# Nanobody design against an SRPBCC domain-containing protein: a review of candidates

Target, an SRPBCC domain-containing protein from Actinomycetota (possibly one domain of it): MAGSTGRNNDIISLRIVTQFPAEAARIFSIIGDGGQWPETLDPRILKRNPNSRVIAALADFSRPEFTIEPNTEGCEVTLLHDLIQNDEDRNEYQKLWSAWFKTINKRVTV

Starting binder, a nanobody (VHH) of 112 residues: EVQLVESGGGLVQAGGSLRLSCVASGIDVSDNDFAWYRQPPGNERDWVATIFSTLTRYADSVKGRFTVSRDNAKNTLYLQMNSLEPEDTATYYCWDFEDRIWGQGTLVTVSS

Predicted starting complex, target first:
């Protein structure tokens, strides 16, 4: 739990939850490889917890974090993308991430 | 429990220097990623600097004047602020990326 802080609701973020019909290791092999991210992002991967978590920094100082949780249908991926500078950027990120997740889903669906 | 406590703020003349500290407990500074933000009076919180594993980045407005660093032995982050300007007046916060925690903040006032 956060201690005494400034106002967290001043941080612009987005959250996307997507279910994939593939094992966590397969999804991690894609998300954990910065070279497979949408090319406009050029991420710096800061942390990889195998098969479960990826944290990166983007050039605009924002912080995408993917959490991958296995379940009976494959795995569920939660993207929490923090420290976005403005609403316009958040809207563009929403479109970009949604399109990328659709691409991943096509790749992992036989 | 993870906590971040900022200190070192105060009143300083324009052109002066000040070093802020952010003492972490419940996490290791060496193993985690952090940022400094500031909130000018009556304004939104602005990004100042980031210290990731192998990456240090600065907002254009502070580049060349501010330096962020770690002291792992003291489990502390520092923000060295040089050539301070009245526009640097703000409450300064450190941010823990993994736990999504802010500190309480430390006020810096730069007088002309």
């Amino acid at each position: 739990m956060a201690g005494s802080t400034g106002r967290n609701n001043d941080i612009i973020s987005l959250r996307i939850v997507t279910q994939f019909p593939a094992e966590a290791a397969r999804i991690f092999s894609i998300i954990g490889d910065g070279g497979q991210w949408p090319e406009t992002l050029d991420p710096r991967i800061l942390k990889r917890n195998p098969n479960s978590r990826v944290i990166a920094a983007l050039a605009d100082f924002s912080r995408p974090e993917f959490t991958i949780e296995p379940n009976t249908e494959g795995c569920e991926v939660t993207l929490l993308h923090d420290l976005i500078q403005n609403d316009e950027d958040r809207n563009e990120y929403q479109k970009l991430w949604s399109a990328w997740f659709k691409t991943i889903n096509k790749r992992v669906t036989v | 429990e993870v906590q971040l406590v900022e200190s070192g703020g105060g009143l300083v003349q324009a052109g002066g220097s000040l070093r802020l500290s952010c003492v972490a407990s419940g996490i290791d500074v060496s193993d985690n990623d952090f940022a400094w933000y500031r909130q000018p009076p009556g304004n939104e919180r602005d990004w100042v600097a980031t210290i990731f594993s192998t990456l240090t980045r600065y907002a254009d407005s502070v580049k060349g004047r501010f330096t962020v660093s770690r002291d792992n032995a003291k489990n502390t982050l520092y923000l060295q602020m040089n050539s301070l300007e009245p526009e640097d007046t703000a409450t300064y916060y450190c941010w823990d990326f993994e736990d999504r925690i802010w500190g309480q903040g430390t006020l810096v006032t730069v007088s002309s």

All structures here are modelled, and each verdict on a candidate comes from a computed judgement of the interface, not from a measured affinity. Residues are numbered sequentially along each chain as shown.

1. Leu55Ala is made on the starting design. The candidate shows reduced predicted binding to the target, by a plain margin, and the starting design stays the parent. Leu55 sits in CDR2 of the binder, where it makes only a marginal contact with the target's Arg44. With Ala55 the model settles on no reliable placement, so no new contacts can be read. Alanine is also nonpolar but much smaller, so lost bulk may matter, although so slight a contact does not really explain the result.

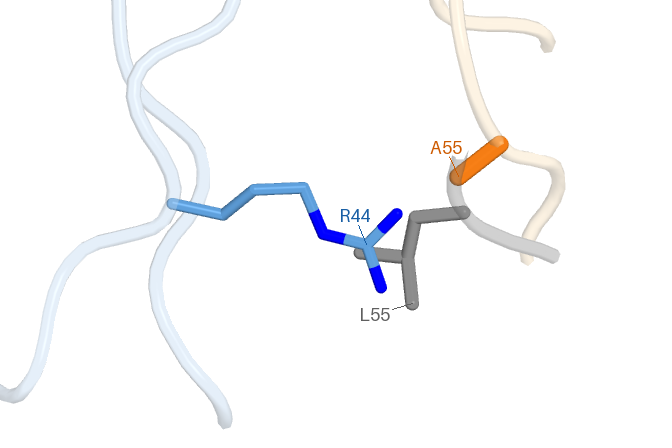
Close-up of Leu55Ala, with the old side chain in gray, the new one in orange and the target's Arg44 in blue. Dashes in these pictures mark polar contacts in a single prediction; only those that persist from model to model count as bonds in the text.

2. Trp95Tyr is made on the same parent. Incorporating it is predicted to boost affinity by a large margin, and the candidate becomes the new parent. Residue 95 is in CDR3. In the starting design Trp95 rests against Ile11, in a loop of the target. Tyr95 instead contacts Arg63, on a strand, and Leu83, in another loop, while the binder's own Arg45 picks up the contact with Ile11. A likely reason is that tyrosine, smaller than tryptophan but still aromatic, suits a site that offers both a charged and a greasy neighbour.

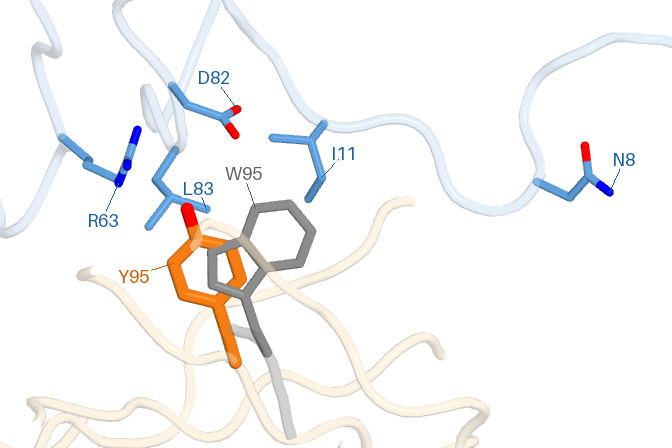
Close-up of Trp95Tyr, with the target's Asn8, Ile11, Arg63, Asp82 and Leu83 drawn.

3. Tyr95Val changes the same CDR3 position in the new parent. The outcome for engagement of the target is a large predicted loss, and the edit is not carried forward. The parent's Tyr95 lies against Arg63 and Leu83 of the target. With Val95 the model gives no dependable position for the binder, so it cannot be said which contacts survive. Valine is nonpolar but small and has no ring, and it probably cannot fill the space that tyrosine covers.

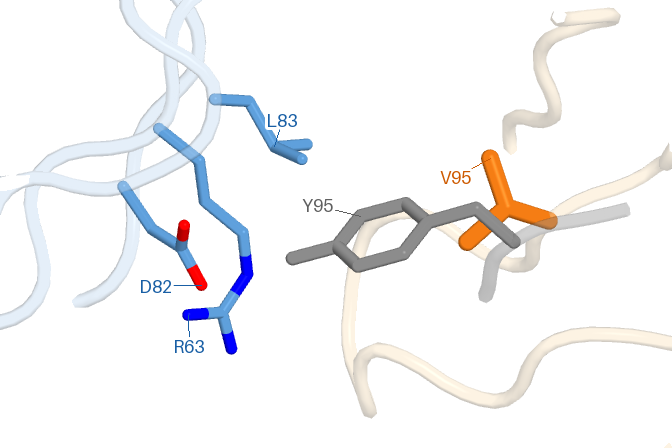
Close-up of Tyr95Val, with the target's Arg63, Asp82 and Leu83 drawn.

4. Phe97Tyr moves two residues along CDR3. With this edit, the binder may well bind the target more avidly; the predicted gain is plain, and the candidate becomes the parent. Phe97 already contacts the target's Leu46, Arg63 and Leu83, and its backbone hydrogen-bonds to Arg63. Tyr97 keeps all of this, adds contact with Ala57, and its side chain hydrogen-bonds to the backbone of the target's Phe61. The simplest inference is that the hydroxyl adds a polar contact at no cost to the aromatic ones.

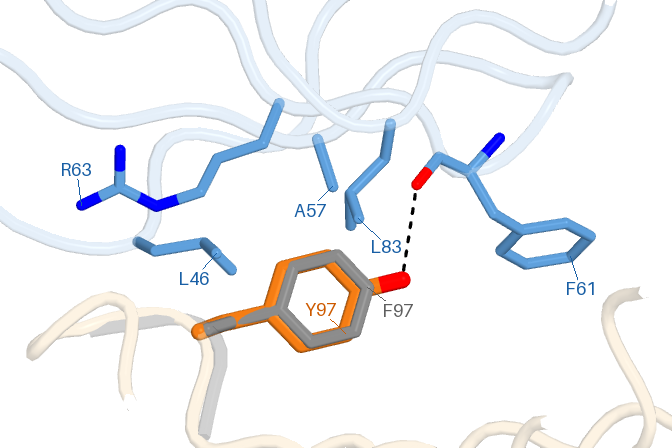
Close-up of Phe97Tyr, with the target's Leu46, Ala57, Phe61, Arg63 and Leu83 drawn.

5. Tyr95Lys returns to position 95. The candidate shows much reduced predicted binding, and the parent stands. Tyr95 is in contact with the target's Arg63 and Leu83, and for Lys95 the model offers no trustworthy pose to compare with it. Lysine replaces an aromatic ring with a flexible, positively charged chain, and Arg63 is itself positive, so repulsion between like charges is a reasonable suspicion.

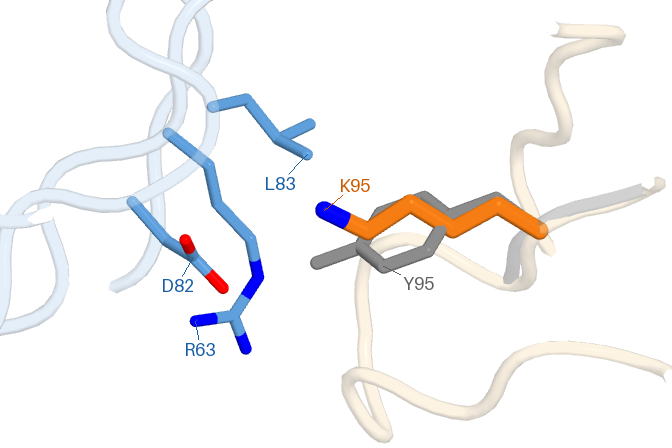
Close-up of Tyr95Lys, the variant laid onto the earlier design's pose, with the target's Arg63, Asp82 and Leu83 drawn.

6. Arg57Met is an edit in CDR2. Incorporating it is predicted to reduce affinity by a large margin, and the parent is kept. In the parent, Arg57 lies against Phe61, an aromatic residue on one of the target's strands. Once Met57 is in place the modelled complex is no longer well defined. Methionine is flexible and nonpolar and gives up arginine's positive charge, which may have favoured the contact with the ring, but one contact is thin evidence for so large a drop.

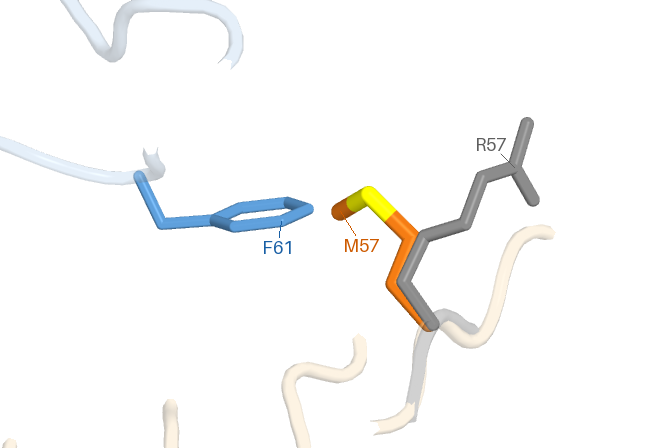
Close-up of Arg57Met, the variant laid onto the earlier design's pose, with the target's Phe61 drawn.

7. Tyr97Ile replaces the CDR3 tyrosine introduced in candidate 4. The outcome for engagement of the target is a large predicted loss, so Tyr97 remains. In the parent it touches the target's Leu46, Ala57, Arg63 and Leu83, its side chain hydrogen-bonds to the backbone of Phe61, and its own backbone hydrogen-bonds to Arg63. Ile97 leaves the model without a secure pose. Isoleucine is nonpolar, but it has neither the ring nor the hydroxyl, so it cannot make the side-chain hydrogen bond.

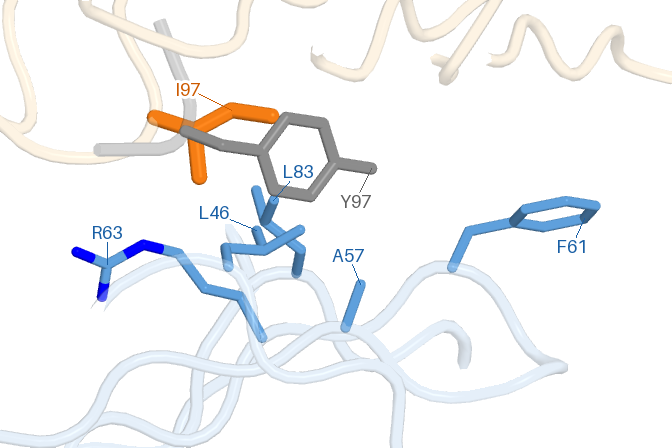
Close-up of Tyr97Ile, with the target's Leu46, Ala57, Phe61, Arg63 and Leu83 drawn.

8. Leu55Asn revisits the CDR2 position of candidate 1, now on the improved parent. With this edit, the binder may well bind the target far less avidly, and Leu55 is retained. Its contact with the target's Arg44 is still only peripheral, and with Asn55 the binder cannot be placed with any certainty. Asparagine is not much smaller than leucine but is polar, which hints that this position prefers a nonpolar side chain. The contacts alone do not account for the size of the loss.

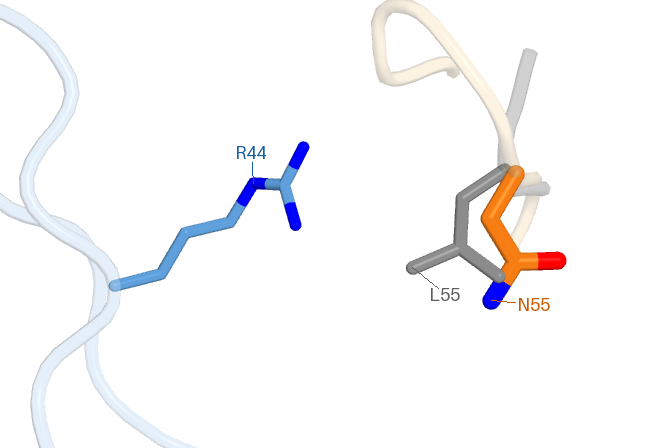
Close-up of Leu55Asn, the variant laid onto the earlier design's pose, with the target's Arg44 drawn.

9. Tyr95Ile is another edit at CDR3 position 95. The candidate shows much reduced predicted binding, and the parent is unchanged. This time the new contacts can be read: where Tyr95 meets both Arg63 and Leu83 of the target, Ile95 meets only Leu83. The greasy half of the contact survives and the half against the charged residue goes. That fits the idea that the aromatic ring, and not just nonpolar character, is what serves beside Arg63.

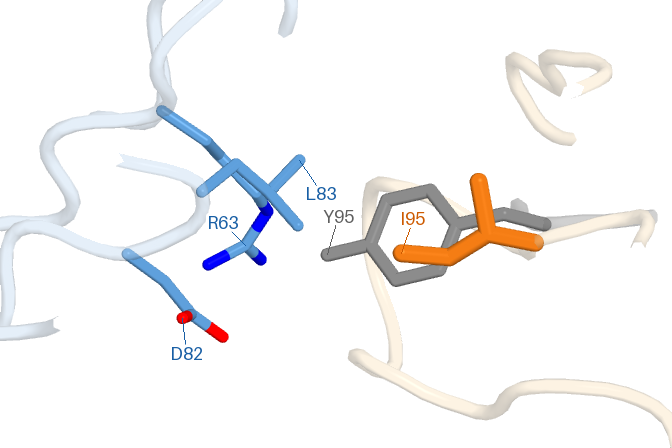
Close-up of Tyr95Ile, with the target's Arg63, Asp82 and Leu83 drawn.

10. Tyr97Leu tests a second branched, nonpolar side chain at position 97. Incorporating it is predicted to reduce affinity by a large margin, and it is dropped. The parent's Tyr97 combines contacts with the target's Leu46, Ala57, Arg63 and Leu83 with a side-chain hydrogen bond to the backbone of Phe61. Leu97 yields no pose firm enough to interpret. As with isoleucine, leucine brings no ring and no hydroxyl, and greasiness alone seems a poor substitute.

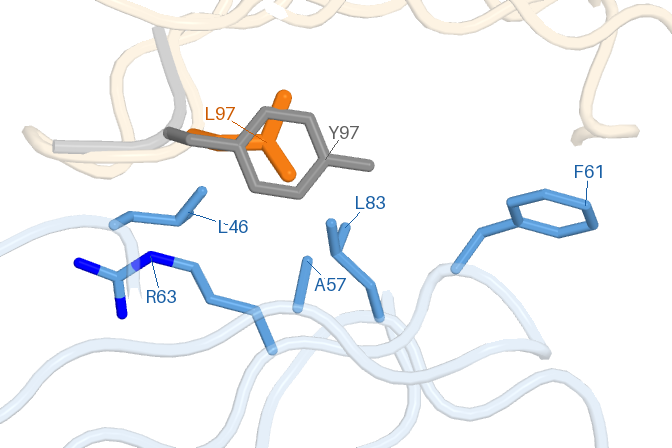
Close-up of Tyr97Leu, with the target's Leu46, Ala57, Phe61, Arg63 and Leu83 drawn.

11. Asp33Gln is an edit in CDR1. The outcome for engagement of the target is a large predicted loss, and Asp33 is kept. In the parent, Asp33 contacts Leu46, on a strand of the target. With Gln33 the model does not commit to a binding position. The edit removes a negative charge and lengthens the side chain, and either change could matter. Contact with a nonpolar leucine does not show why aspartate should be favoured, so the cause stays open.

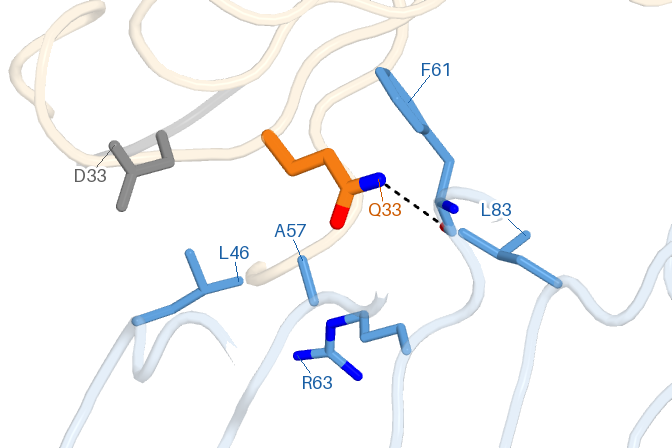
Close-up of Asp33Gln, with the target's Leu46, Ala57, Phe61, Arg63 and Leu83 drawn.

12. Tyr95Val repeats the edit of candidate 3, this time on a parent that carries Tyr97 instead of Phe97. With it, the binder may well bind the target far less avidly, and it is again set aside. Tyr95 still contacts the target's Arg63 and Leu83, and Val95 again leaves the complex poorly determined. The improved neighbour at position 97 does not rescue it, which is consistent with valine being too small, and lacking the ring, for this spot.

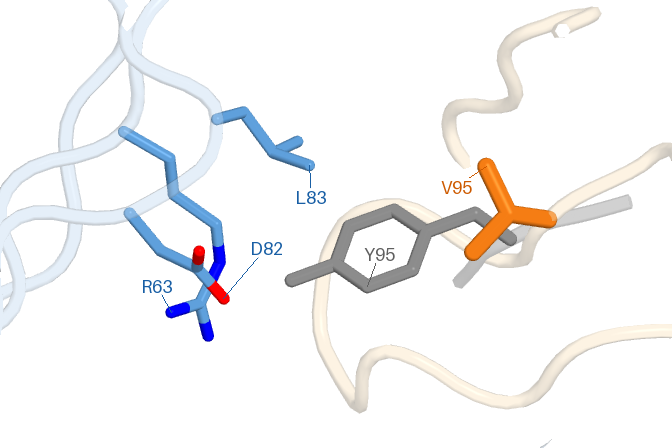
Close-up of Tyr95Val on the parent with Tyr97, with the target's Arg63, Asp82 and Leu83 drawn.

13. Glu98Tyr is an edit next door in CDR3. The candidate shows much reduced predicted binding, and Glu98 stays. In the parent, Glu98 lies against Lys47, on a strand of the target, and its backbone hydrogen-bonds to Arg63. Tyr98 gives no pose that can be relied on. Glutamate is negative where the target is positive, and tyrosine gives up that charge match, which probably contributes to the loss.

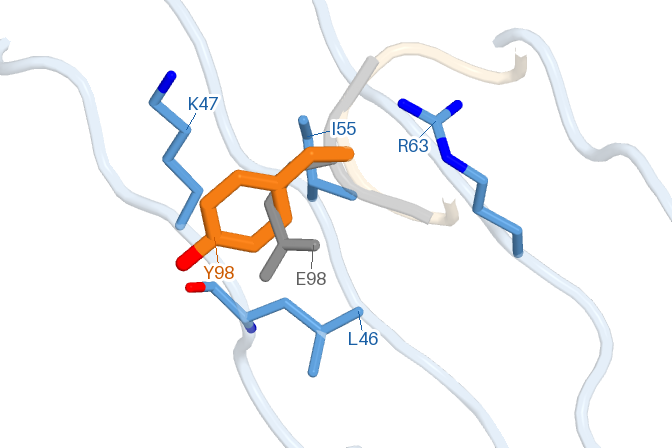
Close-up of Glu98Tyr, the variant laid onto the earlier design's pose, with the target's Leu46, Lys47, Ile55 and Arg63 drawn.

14. Thr50Phe enlarges a small CDR2 residue. Incorporating it is predicted to reduce affinity by a large margin, and Thr50 is kept. Both Thr50 and Phe50 contact the target's Phe61. Elsewhere, the binder's Asp33 gains a salt bridge with the target's Arg44, but its Phe52 loses contact with Phe61. A plausible reading is that the bulkier ring crowds out Phe52, and the gained salt bridge does not make up for it.

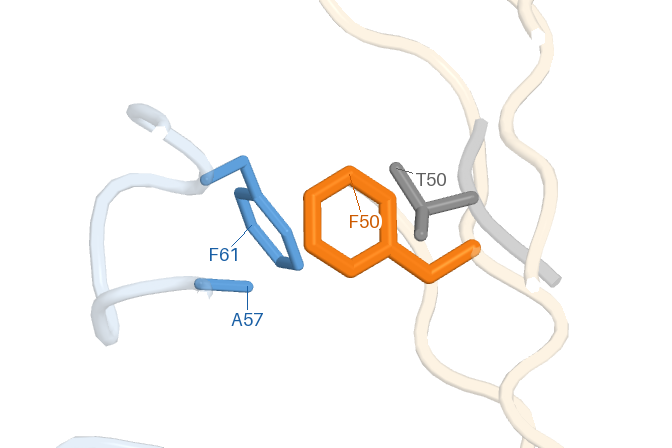
Close-up of Thr50Phe, with the target's Ala57 and Phe61 drawn.

15. Phe52Met changes that neighbouring CDR2 residue directly. The outcome for engagement of the target is a large predicted loss, and the edit is not adopted. Phe52 contacts the target's Arg44, Leu46, Ala57 and Phe61. In the variant the binder takes up a different pose, with Met52 touching Leu46, Arg63 and Leu83. Methionine is nonpolar but not aromatic, and perhaps cannot hold the original arrangement. Because the whole pose moves, the contacts cannot be compared one for one.

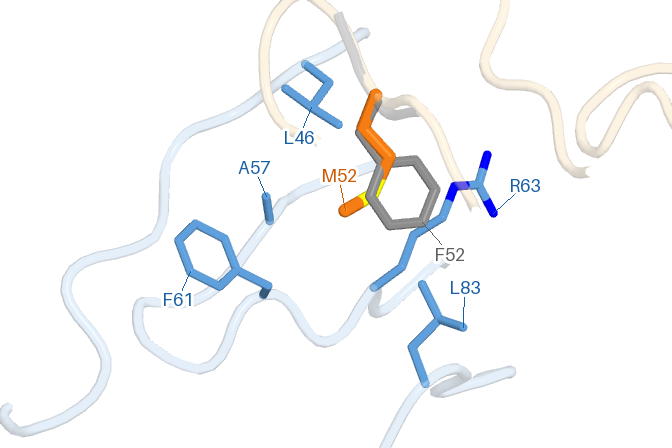
Close-up of Phe52Met, the old binder laid onto the new pose, with the target's Leu46, Ala57, Phe61, Arg63 and Leu83 drawn.

16. Tyr95Arg puts a second positively charged side chain at position 95. With this edit, the binder may well bind the target far less avidly, and Tyr95 is retained. The tyrosine's contacts are with Arg63 and Leu83 of the target; Arg95 produces no convincing placement. Arginine is long enough to reach, but it carries the same charge as Arg63, so the inference drawn for lysine applies here too.

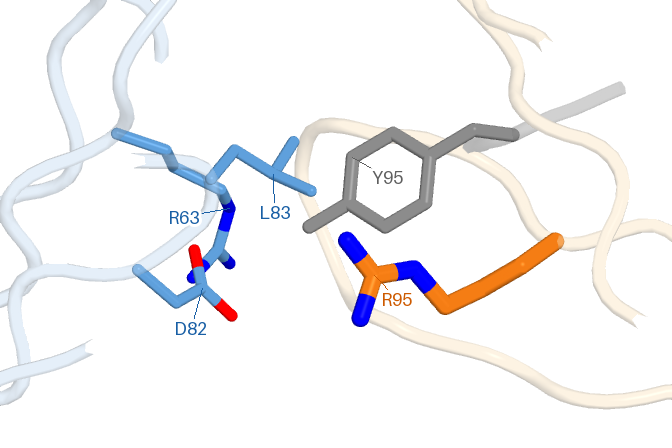
Close-up of Tyr95Arg, with the target's Arg63, Asp82 and Leu83 drawn.

17. Tyr97Trp exchanges one aromatic residue for a larger one. The candidate shows much reduced predicted binding, and Tyr97 holds its place. Tyr97 contacts the target's Leu46, Ala57, Arg63 and Leu83, and its side chain hydrogen-bonds to the backbone of Phe61. The model finds no settled pose for Trp97. Since the ring is kept, being aromatic is evidently not sufficient here; tryptophan's greater bulk is the likeliest obstacle.

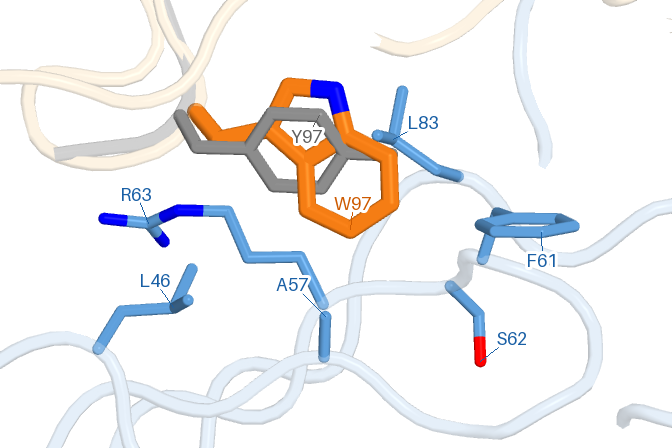
Close-up of Tyr97Trp, the variant laid onto the earlier design's pose, with the target's Leu46, Ala57, Phe61, Ser62, Arg63 and Leu83 drawn.

18. Glu98Phe is a second aromatic edit at position 98. Incorporating it is predicted to reduce affinity by a large margin, and the parent remains. Glu98 sits against the target's Lys47, with its backbone hydrogen-bonded to Arg63, and Phe98 leaves the binding position unresolved. Phenylalanine, like tyrosine before it, has no negative charge to set against the positive residues on this side of the target.

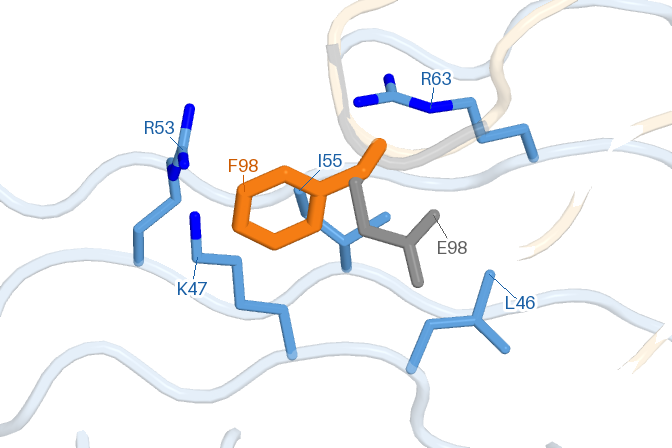
Close-up of Glu98Phe, the variant laid onto the earlier design's pose, with the target's Leu46, Lys47, Arg53, Ile55 and Arg63 drawn.

19. Arg57Tyr returns to the CDR2 position of candidate 6. The outcome for engagement of the target is a plain predicted improvement, and the candidate becomes the parent. Arg57 and Tyr57 both contact the target's Phe61, so the list of contacts does not distinguish them. An aromatic side chain against an aromatic neighbour is a reasonable explanation, and it also fits the failure of methionine, which has neither a ring nor a charge.

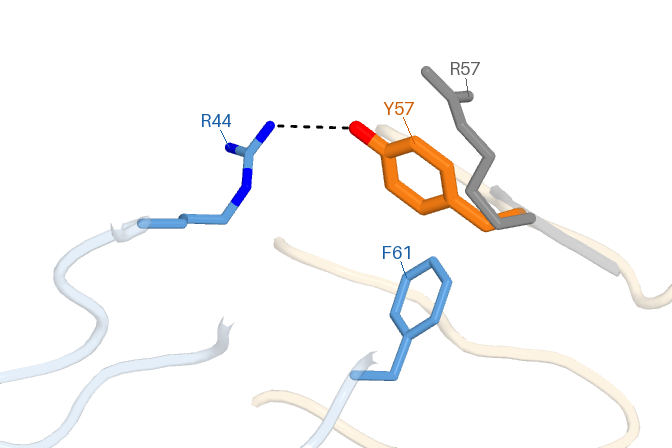
Close-up of Arg57Tyr, with the target's Arg44 and Phe61 drawn.

The overall best is this last candidate, which differs from the starting design by Trp95Tyr/Phe97Tyr/Arg57Tyr and is predicted to bind far better than it.

Final design: EVQLVESGGGLVQAGGSLRLSCVASGIDVSDNDFAWYRQPPGNERDWVATIFSTLTYYADSVKGRFTVSRDNAKNTLYLQMNSLEPEDTATYYCYDYEDRIWGQGTLVTVSS

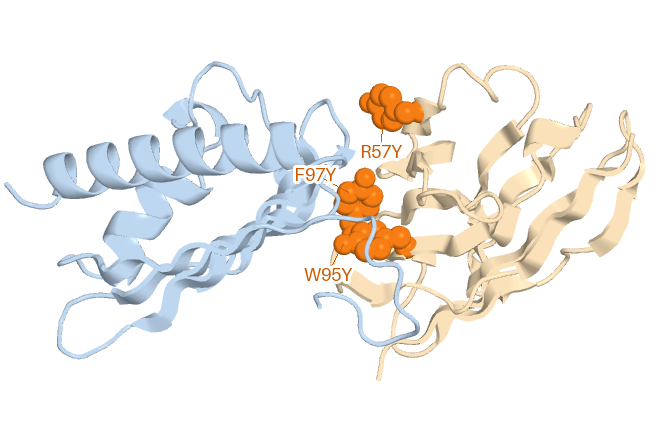
The whole final complex, with the target in pale blue, the binder in pale orange, and the side chains that differ from the start as orange spheres.

What this target wants, as far as the predictions go, is a few well-sized aromatic side chains with a negative charge beside them. The centre of the interface is CDR3. Position 95 favors tyrosine, against the target's Arg63 and Leu83; valine, isoleucine, lysine and arginine all fall far behind it, and tryptophan is also clearly weaker. Position 97 favors tyrosine as well, since it reaches Leu46, Arg63 and Leu83 and hydrogen-bonds to the backbone of Phe61. Phenylalanine is acceptable there but weaker, while isoleucine, leucine and tryptophan are best avoided. Position 98 favors glutamate near Lys47, and aromatic replacements are predicted to cost a great deal.

CDR2 covers the target's Phe61. Tyrosine is the best residue tried at 57, ahead of arginine and far ahead of methionine. Phenylalanine is favored over methionine at 52, and threonine over phenylalanine at 50, where added bulk seems to disturb the neighbouring contact. Leucine at 55 and aspartate at 33 are also worth keeping, though their contacts do not explain why.

In general, the predictions warn against adding positive charge beside Arg63, trading a ring for a purely greasy chain, or assuming that a larger aromatic is a better one. Several other contact positions, including Tyr37, Arg45, Trp47, Arg100 and Trp102 of the binder, are never varied here, so their importance is inferred from the modelled contacts alone.